The target is a bacterial dinitrogenase iron-molybdenum cofactor biosynthesis domain-containing protein.

Target sequence: MKILVTTEGENLQAQLDVRFGRAKNFLVYSTDTMKWNIVDNQDNQDAGHGAGVSSAQKVVDLGVTAVVSGHFGPKAYEVLSAAKIMMFSTSDCTVEEAIDRHRNGKLPLVTTPKEPQSH

Starting binder sequence: SEFLDFEKGFLELIKKYGLDNEDPTFIELAPYAGYSLFVFEGIKDPKEIFKRAAKILKKQFPDFDPEKMKAIIDIALEQLKKLLIKKLLKELQ

All structures and outcomes here are computed predictions, plausible but untested by experiment.

## Candidate 1: E67K

Binder E67, in helix 4, has no lasting contact with the target. Reversing its charge is predicted to diminish binding, so the starting design remains the reference, the best design so far. The model cannot place the variant on the target with confidence, and the contacts do not explain why.

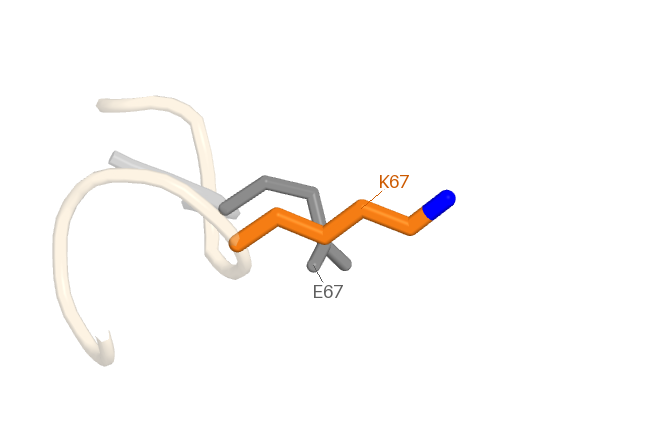
E67K, with no target residue near enough to draw; close-ups show the old side chain in gray, the new one in orange and target residues in blue. These views use one predicted model apiece and draw its polar contacts as dashes; the discussion ignores those that don't recur across predictions.

## Candidate 2: L29I+I56V

Binder L29, in helix 2, rests on target M86, while I56, in helix 3, lies against target L109 and T111. The pair ranks worse and is dropped. No reliable binding mode emerges. Moving a branch point and removing a carbon may loosen the hydrophobic fit, though either change could be responsible.

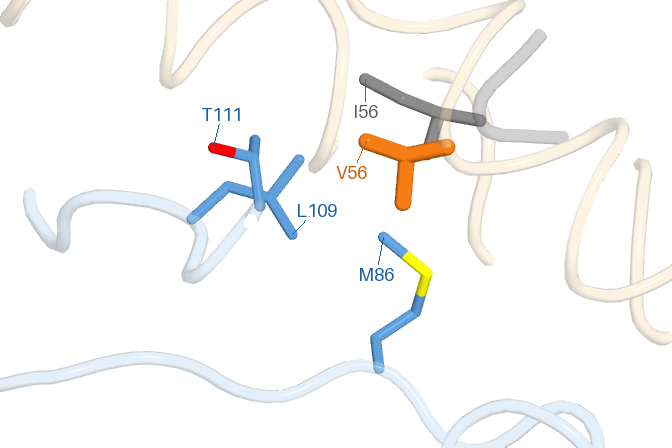
I56V beside target M86, L109 and T111.

## Candidate 3: S1D+F61Y

Both binder positions are in loops: S1 hydrogen-bonds to target N104, and F61 leans on target K84. The calculation disfavors this candidate, and the reference stands. The variant's placement is uncertain, so it is unclear whether the added charge or the added ring hydroxyl interferes.

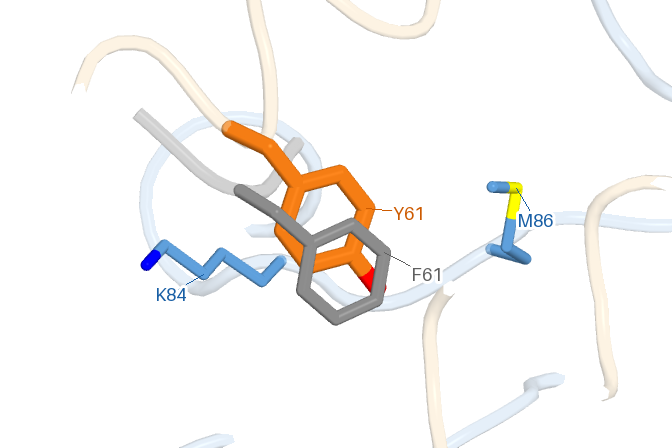
F61Y with target K84 and M86.

## Candidate 4: F3G+A33I

Binder F3, in helix 1, covers target N104 and G105, and A33, in helix 2, just grazes target L109. These substitutions are expected to reduce affinity and are not kept. The complex is no longer well defined. Glycine removes the ring and tends to destabilize helices, while isoleucine may crowd a space suited to alanine.

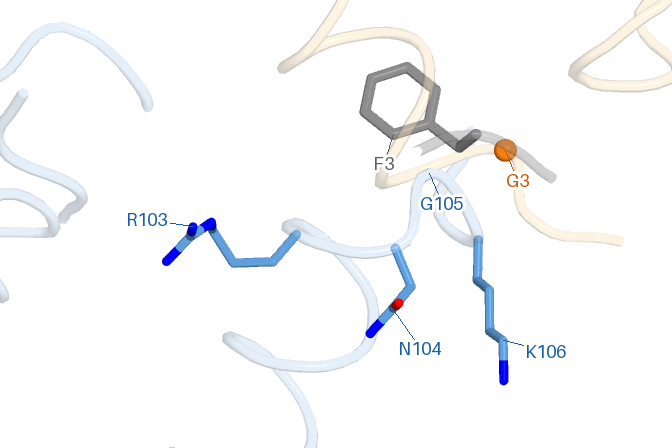
F3G, overlaid on the reference pose, near target R103, N104, G105 and K106.

## Candidate 5: F40Y+P62Y

In binder helix 2, F40 lies along target K106, L107 and P108, while the binder's loop residue P62 meets target K84. This candidate ranks worse, leaving the reference in place. Its docking is too uncertain to assign contacts. The hydroxyl at position 40 may fit poorly, or losing proline may slacken the loop.

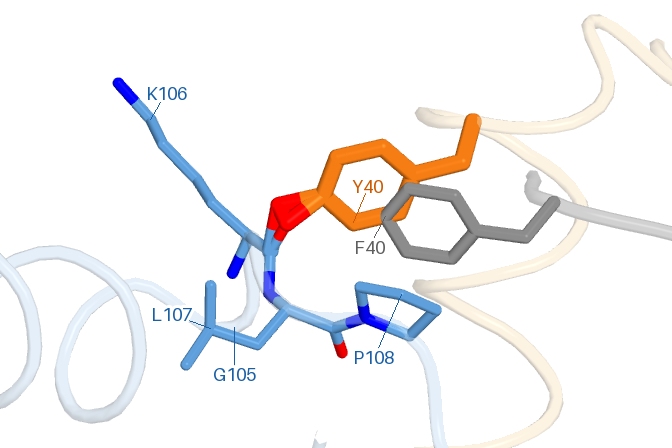
F40Y against target G105, K106, L107 and P108.

## Candidate 6: F3Q+I56N

Polar amides replace binder F3, which touches target N104 and G105, and binder I56, which touches target L109 and T111. Predicted binding diminishes, and the pair is set aside. The model finds no dependable arrangement for the two proteins, plausibly because nonpolar surface is lost at separate parts of the interface.

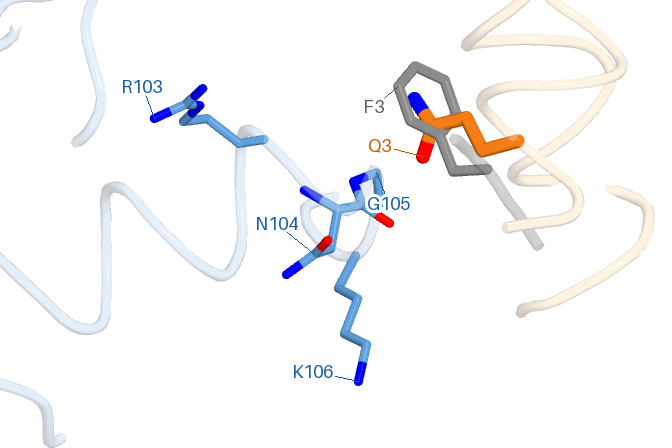
F3Q near target R103, N104, G105 and K106.

## Candidate 7: T25S+L29W

Along binder helix 2, T25 contacts target T65, and L29 contacts target M86. The calculation favors the pair, which becomes the reference.

The binder shifts, bringing S25 against target K84. W29 spreads over target K84, I85, M86 and L109 and hydrogen-bonds to the K84 backbone. Binder E28, Y32 and Y35 gain contacts with target T65, M86 and G105, respectively, while binder Y32 and Q60 lose their hydrogen bonds to the backbones of target H102 and I85. Broader packing probably outweighs those losses, although tryptophan's share cannot be separated from serine's.

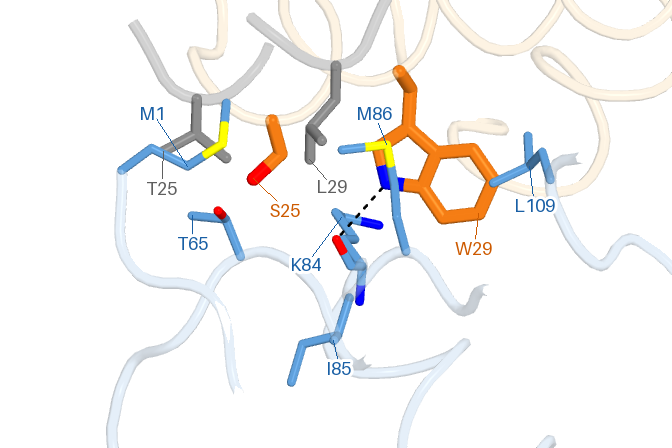
T25S+L29W among target M1, T65, K84, I85, M86 and L109.

## Candidate 8: D20E+F40H

Binder D20 sits in a loop without a persistent target partner, and F40 lies on target K106, L107 and P108. Together the substitutions are expected to enhance affinity, and both carry forward.

E20 stays out of the interface. H40 preserves the ring's packing and adds a hydrogen bond to the backbone of target G105. Imidazole offers both a flat face and polar nitrogens, which likely suits this loop's accessible backbone, though H40 is not tested alone.

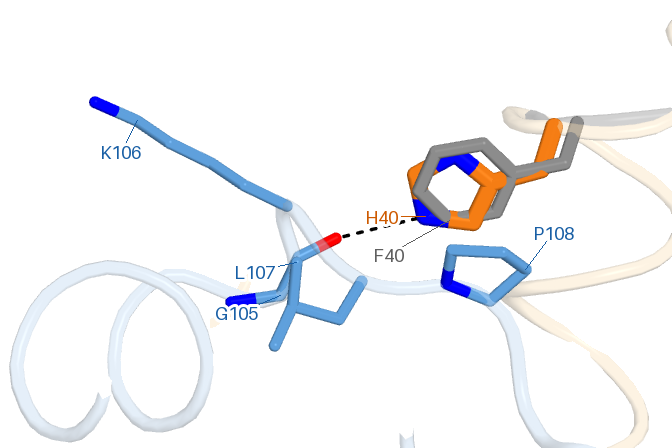
F40H alongside target G105, K106, L107 and P108.

## Candidate 9: S25T+W29L+Q60Y+A76V

Two binder positions revert: S25, which touches target K84, and W29, which spans target K84 to M86 and L109. Binder Q60, in helix 3, hydrogen-bonds to target S81 and engages K84 through packing and a bond from its own backbone. Binder A76, in helix 4, has no stable contact. The combination is predicted to boost binding and becomes the reference.

T25 stays on target K84, while L29 retains only M86 and L109. Y60 lies across target S81, K84, I85 and M86 and hydrogen-bonds to the I85 backbone. Binder K59 gains a salt bridge to target E78, and binder E28 leaves target T65. Tyrosine may take over the surface that tryptophan vacates, but no single substitution can be credited.

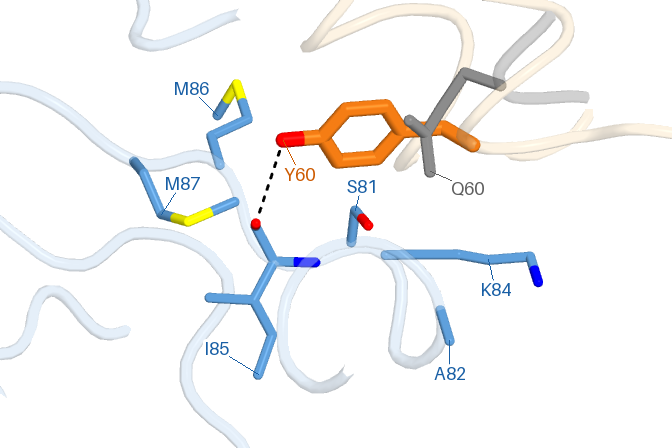
Q60Y with target S81, A82, K84, I85, M86 and M87.

## Candidate 10: F3W+R52F+K55I+Y60E

Binder F3 sits against target N104 and G105, and Y60 covers target S81 and K84 to M86. R52 and K55, in binder helix 3, make no sustained contact. This set ranks far worse and is discarded. No trustworthy complex results. Exchanging the broad tyrosine ring for a carboxylate beside nonpolar side chains is a plausible cause, but the other substitutions may contribute.

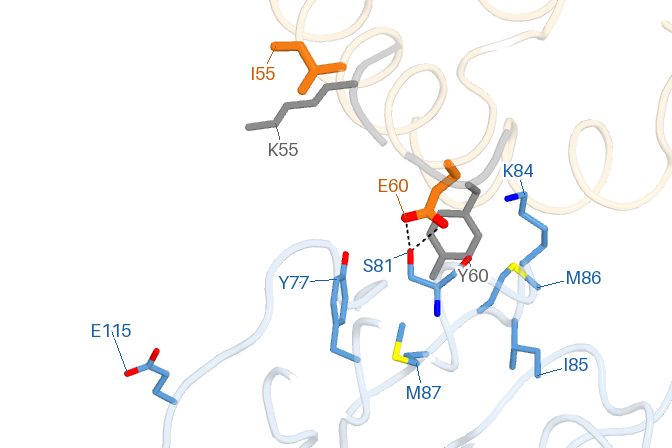
K55I+Y60E, with target residues including Y77, S81, K84, I85, M86 and E115.

## Candidate 11: K87R+L89K

Neither K87 nor L89, in binder helix 4, regularly touches the target. The pair is favored by the calculation and joins the reference. The new residues also stay clear of the target, so contacts do not account for the gain. An effect on the binder's own helix or overall charge is possible.

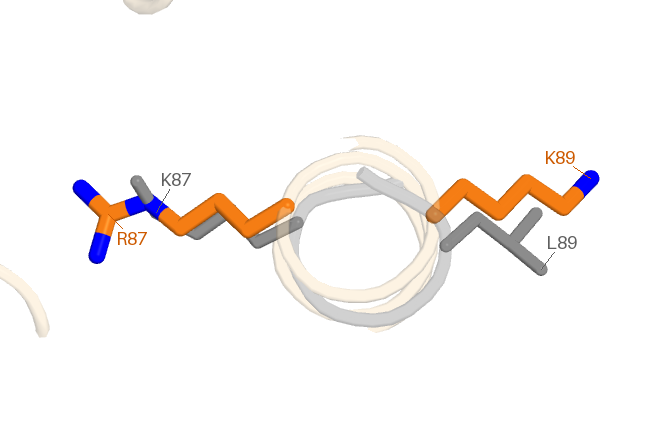
K87R+L89K, with no target residue close enough to show.

## Candidate 12: P31M

Binder P31 lies within helix 2 and has no consistent target contact. Methionine here is expected to enhance affinity and is retained.

M31 does not engage the target either. The hydrogen bond from binder Y32 to the target H102 backbone, which has reappeared in the reference, is lost again. Removing proline may regularize the helix that carries much of the interface, an inference the contacts cannot confirm.

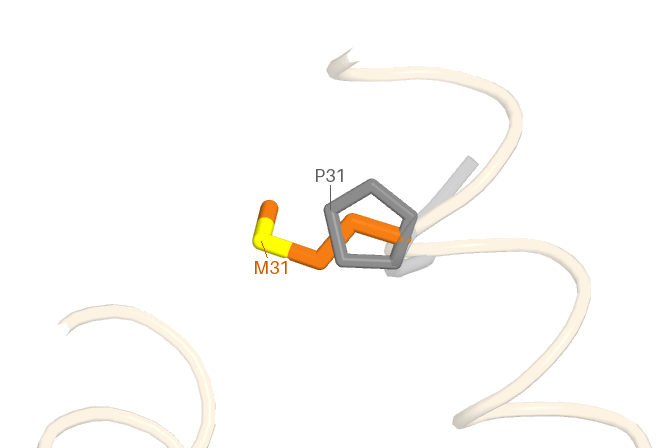
P31M, with no target residue within drawing distance.

## Candidate 13: H40Q+F61E

Binder H40 bonds to the target G105 backbone and rests along K106, L107 and P108, while binder F61 touches target K84. The calculation strongly disfavors the pair, and the reference holds.

Q40 bonds to the backbone of target K106 instead and keeps its packing with L107 and P108. E61 still meets target K84, but no salt bridge appears. Flexible polar chains seem to be poor substitutes for a ring at one or both sites.

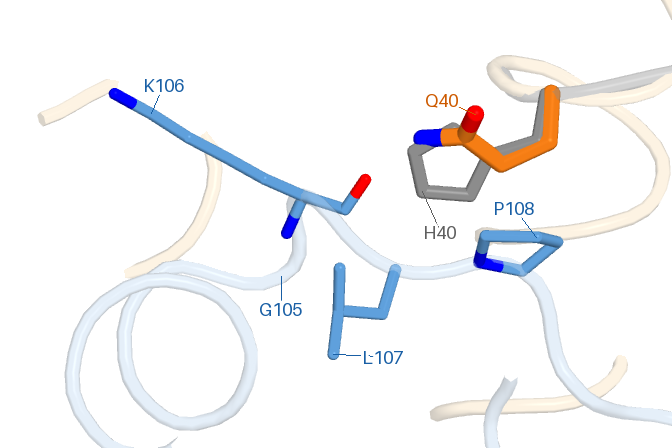
H40Q next to target G105, K106, L107 and P108.

## Candidate 14: A33F+E41K

In binder helix 2, A33 and E41 only brush target L109 and T111, respectively. The substitutions are predicted to diminish binding sharply, and neither is adopted.

F33 now presses on target L109 and T111, and K41 forms a salt bridge with target E115. However, binder L29 loses target L109, I56 loses target T111, and K59 loses its bridge to target E78. The bulky ring may act as a wedge, making new contacts at the expense of established ones, though K41 could share the blame.

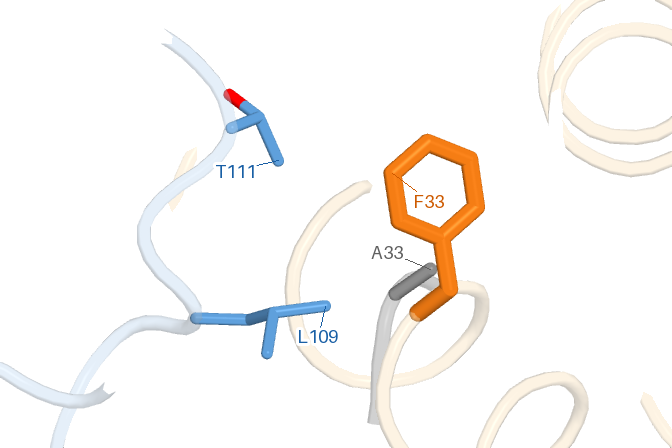
A33F facing target L109 and T111.

## Candidate 15: F3Y+L4F

In binder helix 1, F3 contacts target R103, N104 and G105, and L4 skims R103 and N104. Expected affinity is essentially unchanged, so the reference is kept. Y3 holds target N104 and G105 but loses R103, while F4 settles against N104. These small gains and losses may cancel.

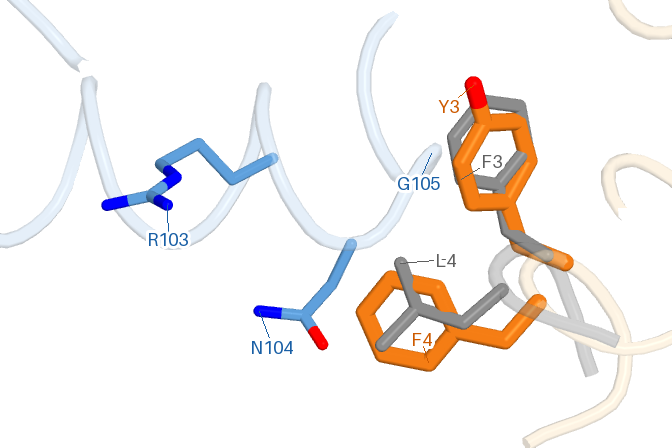
F3Y+L4F beside target R103, N104 and G105.

## Candidate 16: E28Q

Binder E28, in helix 2, lies against target M1 and M86. The neutral amide ranks about level with the reference and is not carried forward. Q28 keeps only a glancing contact with target M86, suggesting that neither the charge nor the packing at this position contributes much.

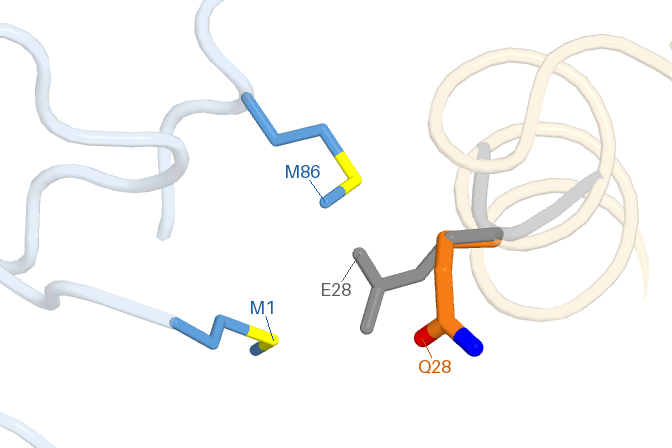
E28Q near target M1 and M86.

## The resulting design

The overall best is candidate 12, which ranks far better than the start and has a confidently predicted interface. It carries D20E+P31M+F40H+Q60Y+A76V+K87R+L89K.

Final binder sequence: SEFLDFEKGFLELIKKYGLENEDPTFIELAMYAGYSLFVHEGIKDPKEIFKRAAKILKKYFPDFDPEKMKAIIDIVLEQLKKLLIKRLKKELQ

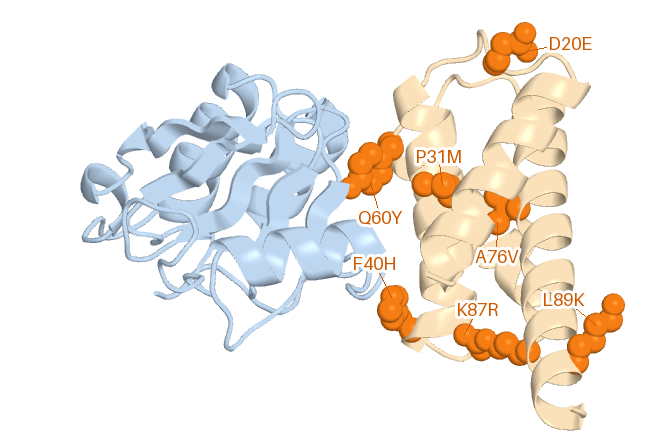
The whole final complex, with the target in pale blue, the binder in pale orange and side chains that differ from the start as orange spheres.

## What this target wants from a binder

The predictions favor rings that both pack and hydrogen-bond to the target's backbone: binder H40 on the target loop from G105 to P108, and binder Y60 across target S81 and K84 to M86. Both arrive with other substitutions, so their individual value is inferred.

Between them, the favored design places nonpolar or aromatic side chains, binder L29, Y32 and I56, over target M86, F88, H102, L109 and T111, while the small polar S36 bonds to the target L109 backbone. At the edges, binder F3 and Y35 lay rings near target G105, T25 and F61 flank target K84, and K59 supplies a positive charge for target E78. Methionine is preferred to proline at binder position 31.

The calculation disfavors combinations that remove the rings at binder positions 3, 40, 60 or 61, shrink I56 or enlarge A33, and it also disfavors E67K alone.